Interface mutations in a minibinder against an Actinomycetota DUF3237 protein

A phenylalanine flanked by methionines marks the binding site on the target, a DUF3237 domain-containing protein from Actinomycetota. These residues form a nonpolar patch across several strands, bordered by arginines and acidic loops. The binder is a helical minibinder of 88 residues. All structures and changes in binding described here are predicted, not measured.

Target sequence: MPELEHFCTIEARMSPRMVGRTPAGTRIDFAFQGVATGPHWEGERPVSGVDYATVRGDGNMDLDIRATIGEKRETVAYRATGVSVVKEDQSAEINELLTFQTGNEDLAWLNDRIGVAIGKGAEGQLNIEIYLVKR

Starting binder sequence: SRPVTEEDEKLLREVYEKLAEIVENYGTDKGKEAADFFRQLRDENDKEQLEAYAPVVFFVASILLGDASEDTDNKVKEQNDLVNKAFN

Predicted starting complex, target first:
Amino acid sequence: MPELEHFCTIEARMSPRMVGRTPAGTRIDFAFQGVATGPHWEGERPVSGVDYATVRGDGNMDLDIRATIGEKRETVAYRATGVSVVKEDQSAEINELLTFQTGNEDLAWLNDRIGVAIGKGAEGQLNIEIYLVKR
Amino acid sequence: SRPVTEEDEKLLREVYEKLAEIVENYGTDKGKEAADFFRQLRDENDKEQLEAYAPVVFFVASILLGDASEDTDNKVKEQNDLVNKAFN
């Protein structure tokens, strides 16, 4: 039976950049910057990334994320795909699948793990909880 | 849900234009960019697609209005009134 292990909590600010209507859909990039906290390091580590989102025909969004946690030799990159349910109260529910890339020795075990995330966006604030599938 | 009426369509286009005016009045590059985007969506010819854009339009607008300031409170209220009008 699969179990989940909390990896980190991300708190970030979003900054939209409009791409506009395209043949592939209506496209918006959401840059974000913030901090990550969790059991694998002391204190906060910086987070930055971009969600290359596509607005679907139903108004919800397909997500395509590239981001980093940490700096220099502590950097963990992640890729995420997912979906966001955009609500009438001007908030968004966020659901993601993640993989990781890092050269950091202490976190190198992430390279062979997959994650899931749930979160919420509202009024420019992004709050995400990342979990790893336990082995 | 129910079909998009001509009255719904007119309301949505007016709402998107009002939101465009709100965000561009901050005078920032981000606000002007968002205003142009909302006007592109306002001009959508397919009325079901026009309605489908509404949650994203309001979500993006709320990001730009989410910064703390006294002037922002009135604009948040105006946005919320437009959301209620568009969906009810």

Binder helix 3 lies over that phenylalanine, target F30, with helices 2 and 4 touching the surface on either side. Each round mutates the reference, meaning the best design so far, and is compared with it.

Round 1 tests F59Y in helix 3, and predicted binding is unchanged. Tyrosine keeps the ring's contacts with target F30, M61, V86, S91, A92 and G121 but loses M14. The site appears to accept either aromatic residue, and the starting design remains the reference.

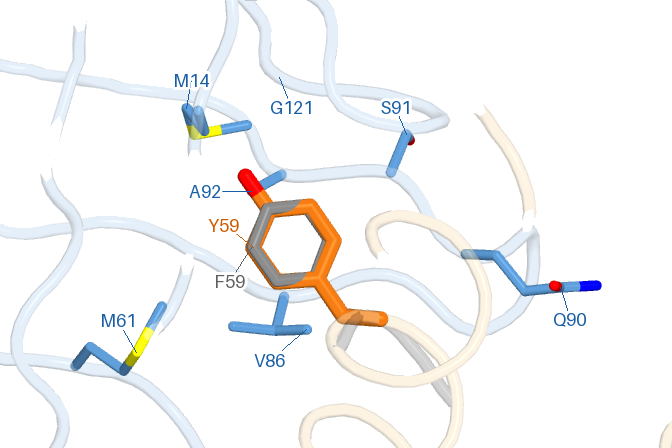
F59Y with target M14, M61, V86 and their neighbours; the old side chain is gray, the new one orange and target residues blue. Here and below, any dashes link polar atoms that lie close in one sampled model; the text goes by what most predictions agree on, which may be fewer bonds.

Round 2 introduces E51R in helix 3, and the modelled interaction gets stronger. Neither side chain touches the target consistently, so direct contacts do not explain the gain. Elsewhere, binder N80 and N88 gain hydrogen bonds to target E88, while binder D67 loses its salt bridge to target R13. E51R is carried forward.

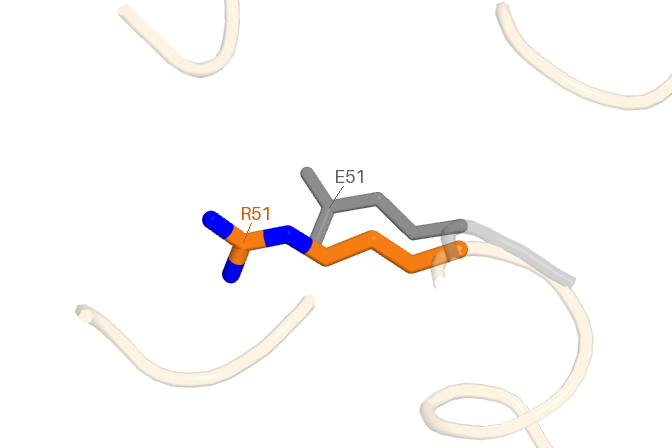
E51R, with no target residue near enough to be drawn.

In round 3, V60K+N80H sharply reduces predicted binding. In the reference, V60 of helix 3 grazes target P16, M18 and I28, and N80 of helix 4 hydrogen-bonds to the backbone of target E88. The variant cannot be placed reliably on the target, so its contacts are unknown. Burying a lysine charge among nonpolar residues is a plausible cost, but histidine could also disrupt the hydrogen bond. Neither mutation is kept.

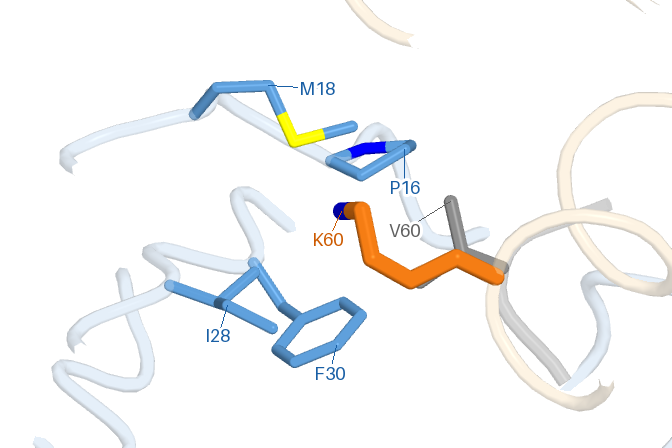
V60K with target P16, M18, I28 and F30.

Round 4 makes S62A in helix 3, with no appreciable change in predicted binding. Serine only skims target Q90, E123 and G124, whereas alanine rests against E123. The hydroxyl seems to contribute little, and the reference stands.

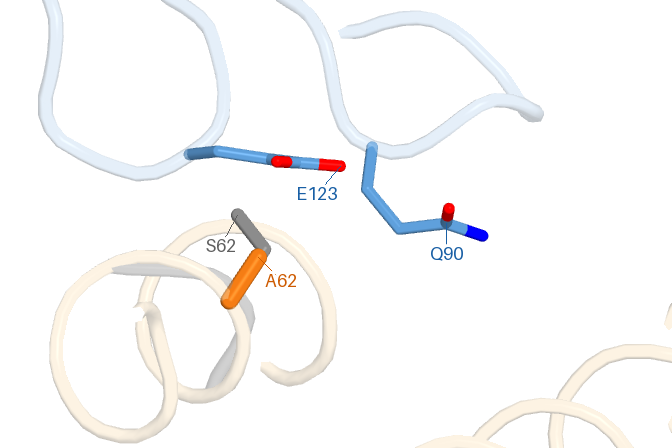
S62A beside target Q90 and E123.

With E33V+I63H in round 5, the modelled interaction gets much weaker. In helix 2, valine still touches target M18 but cannot form the glutamate's hydrogen bond to its backbone. In helix 3, histidine gains hydrogen bonds to the backbone of target M14 and G124 but gives up the isoleucine's contact with F30. Either loss could be responsible, and both mutations are dropped.

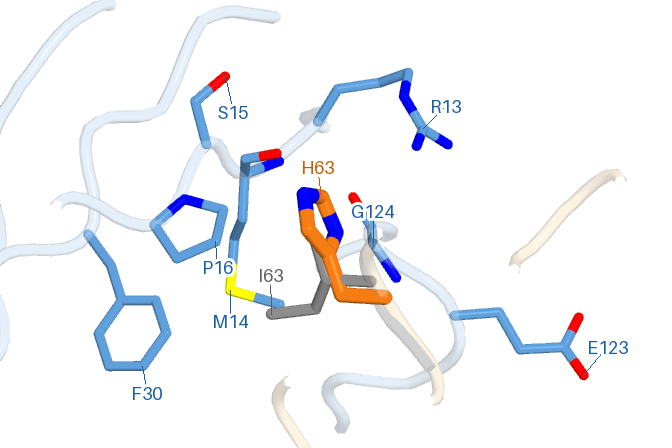
I63H among target M14, P16, F30, G124 and nearby residues.

Round 6 combines F59Y+G66S, and predicted binding is improved. Tyrosine again loses target M14 while covering the rest of the phenylalanine's site. In the loop after helix 3, glycine has no stable contact, but serine hydrogen-bonds to target R13 and lies against E123. Binder E33 also gains a salt bridge to target R17. Since F59Y alone is neutral in the starting design, G66S is the likelier source of the gain. Both mutations enter the reference.

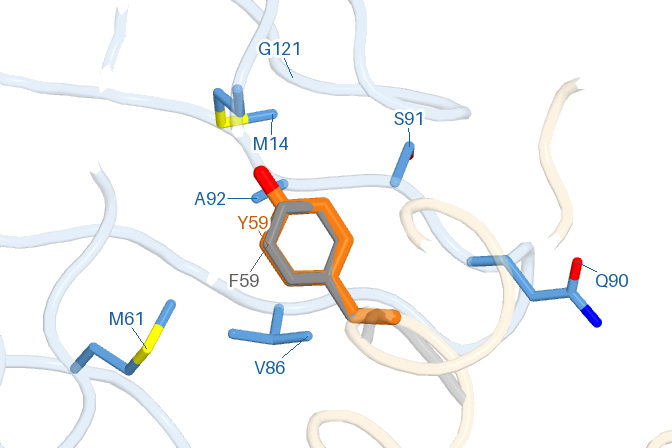
F59Y surrounded by target M14, M61, V86, Q90, S91, A92 and G121.

Round 7 shortens a helix 3 side chain with L64V, which leaves predicted binding about the same. Leucine sits against target P16, and valine scarcely reaches it. Close packing here appears dispensable, and the reference keeps L64.

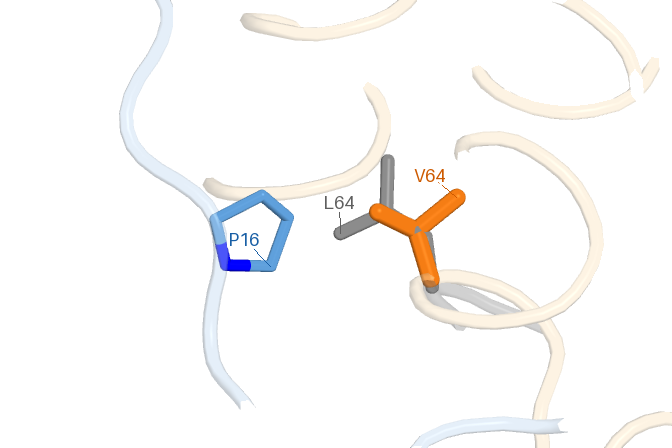
L64V next to target P16.

Round 8 applies A52T+V76D, and predicted binding is greatly reduced. Threonine in helix 3 contacts target D58 just as alanine does, while aspartate in helix 4 loses the valine's marginal contact with target Q90. Elsewhere, binder Q40 and L41 lose target R21, and binder V56 loses target M61. Both new residues suit helices less well than alanine, and the acid may be unwelcome near the target's acidic loops, but the contacts do not single out a cause. The pair is discarded.

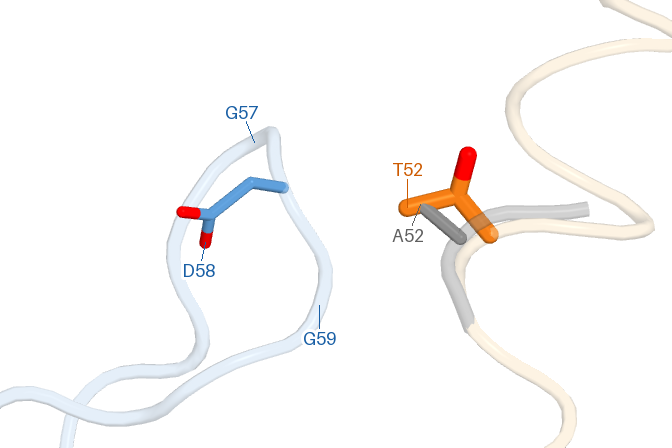
A52T with target G57, D58 and G59.

In round 9, E44R+Y59N makes the modelled interaction far weaker. E44, in the loop after helix 2, forms a salt bridge with target R21, and arginine turns this into a close pairing of positive charges. Asparagine at binder position 59 gives up the ring's broad packing and only brushes target M61 and Q90. Charge repulsion and an underfilled patch probably both contribute, although they are not tested separately. Neither mutation is retained.

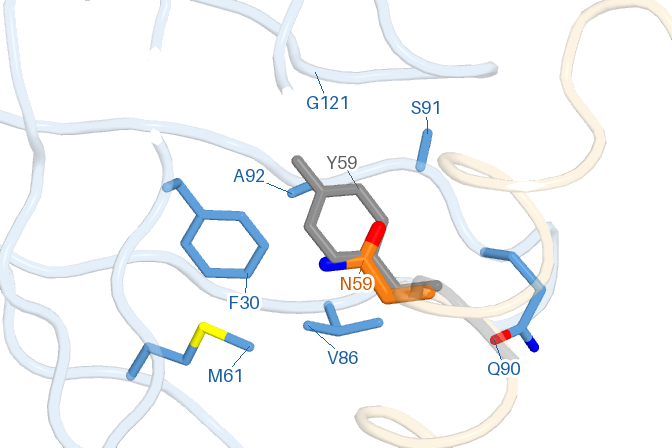
Y59N with target F30, M61, V86, Q90 and their neighbours.

Round 10 places F37L in helix 2, and predicted binding holds level. Leucine preserves the contacts with target M18, T26 and I28, losing that with G20. A bulky aliphatic side chain apparently serves about as well as the ring, and F37 stays in the reference.

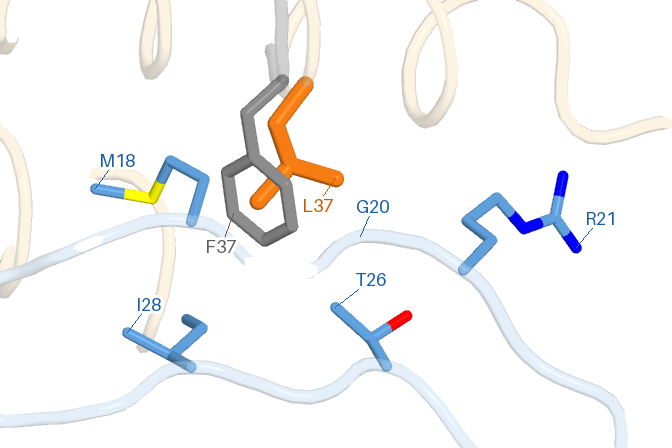
F37L against target M18, G20, R21, T26 and I28.

For A52H in round 11, the modelled interaction is essentially unchanged. Histidine keeps the alanine's contact with target D58 and extends to G57. There seems to be room for a larger residue beside this loop, with no net benefit, so the mutation is not adopted.

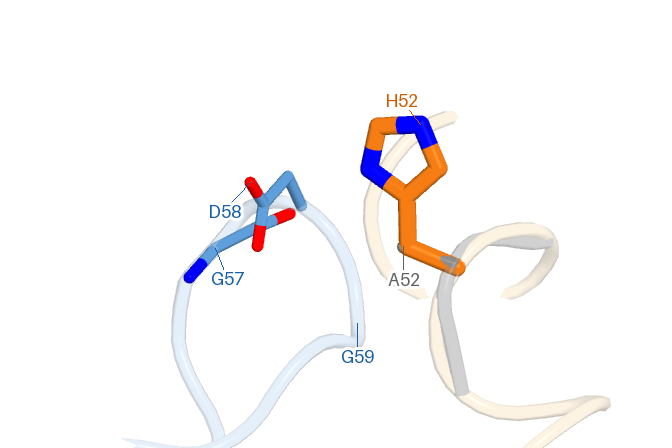
A52H alongside target G57, D58 and G59.

Round 12 tests Q40E in helix 2 and shows no clear shift in predicted binding. Both residues hydrogen-bond to the backbone of target R21. Glutamate also leans on that arginine but forms no salt bridge, which may be why the added charge brings nothing. The reference retains Q40.

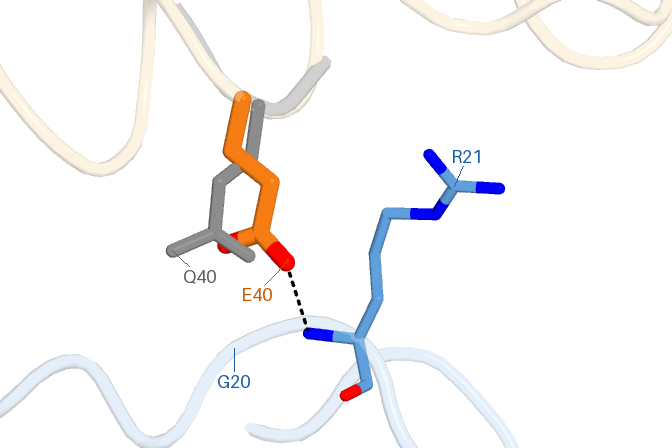
Q40E near target G20 and R21.

Round 13 pairs I63N+S66T, and predicted binding is reduced. Asparagine keeps target P16 and G124 but loses M14 and F30. Threonine lacks the serine's hydrogen bond to target R13 and makes only glancing contacts. The decline could reflect the lost nonpolar packing, the lost hydrogen bond or both, and the pair is set aside.

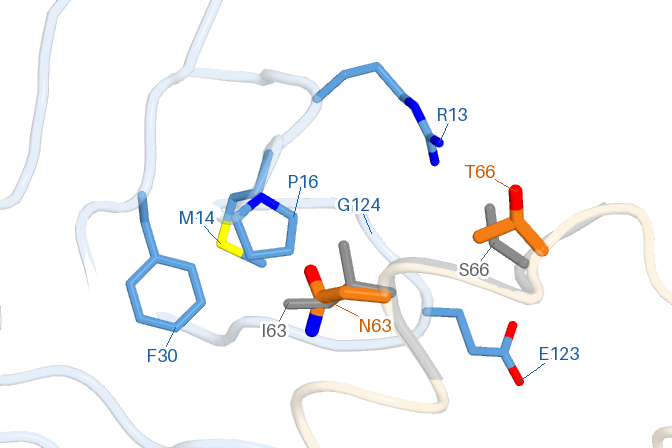
I63N+S66T with target R13, M14, P16, F30, E123 and G124.

In round 14, A34V in helix 2 leaves predicted binding unchanged. Both side chains lie at the limit of contact with target M18, so the extra bulk seems to add little useful packing. The reference stays as it is.

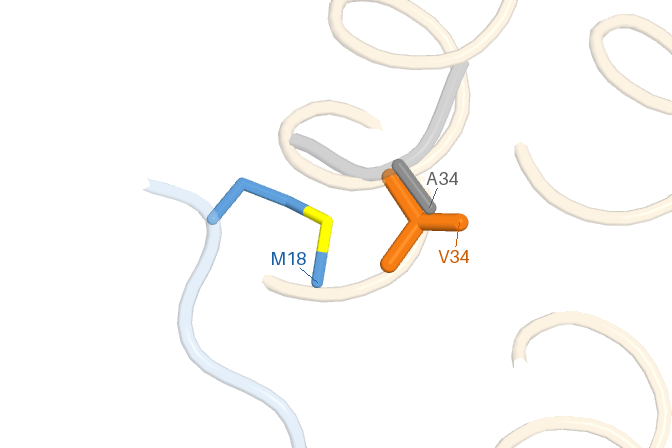
A34V beside target M18.

Round 15 brings F58W+L64I into helix 3, and the modelled interaction gets weaker. Tryptophan meets target Q90 more fully than phenylalanine does, and isoleucine keeps the contact with target P16. However, binder V56 loses target V86, and the links from binder N80 to target E88 and from binder E33 to target R17 lose their hydrogen bond and salt bridge, respectively. The larger ring may displace its neighbours, though an effect of isoleucine cannot be excluded. Neither is carried forward.

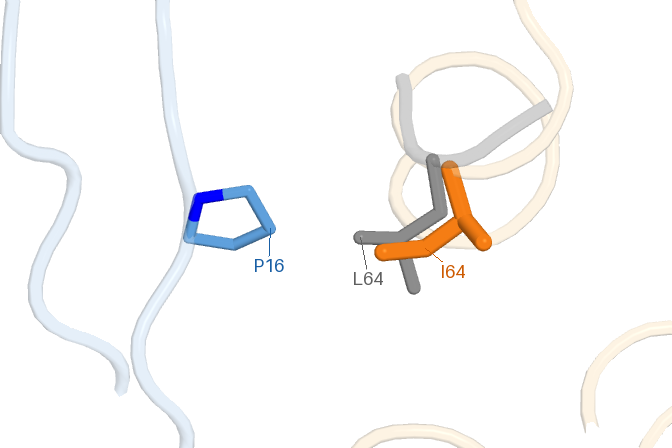
L64I next to target P16.

Round 16 tests L64V+D73K, which improves predicted binding. Valine again draws back from target P16. In helix 4, aspartate has no lasting target contact, whereas lysine forms a salt bridge with target E123. Binder N84 also gains a hydrogen bond to the backbone of target E88. Because L64V alone is neutral against the same reference, the gain most likely comes from D73K, whose long, positive side chain complements the acidic loop. Both mutations are kept.

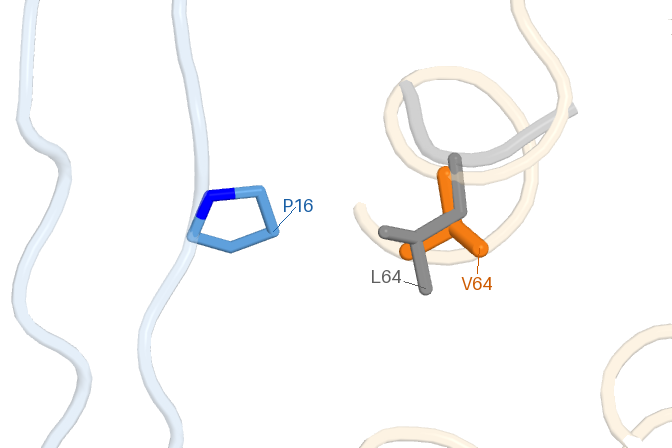
L64V with target P16.

The best design overall carries E51R+F59Y+L64V+G66S+D73K. Its predicted binding is greatly improved over the start, and its interface is modelled with confidence.

Final binder sequence: SRPVTEEDEKLLREVYEKLAEIVENYGTDKGKEAADFFRQLRDENDKEQLRAYAPVVFYVASIVLSDASEDTKNKVKEQNDLVNKAFN

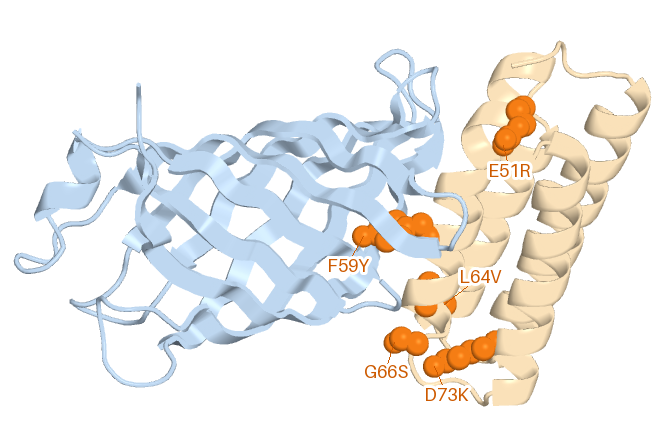
The whole final complex, with the target pale blue, the binder pale orange and side chains that differ from the start as orange spheres.

For this target, the predictions favor a nonpolar centre supplied by binder helix 3. An aromatic residue at position 59, either phenylalanine or tyrosine, and isoleucine at 63 cover target F30 and its surroundings, supported by valines at 56 and 60. On helix 2, phenylalanine or leucine at 37 covers target M18 and I28.

Around that centre, they favor matched polar partners: binder S66 for target R13, K73 for target E123, E44 for target R21, E33 for the backbone of target M18, and asparagines at 80, 84 and 88 for target E88. Arginine at binder position 51 is also favored despite having no steady contact, while positions 34, 40, 52, 62 and 64 tolerate the single mutations tried.

The predictions argue against small polar or charged residues at binder positions 59 and 60, polar residues at 63, a positive charge facing target R21 and, more tentatively, an acid at 76 or tryptophan at 58. Each of these cautions rests on a paired mutation, so its individual cost remains an inference.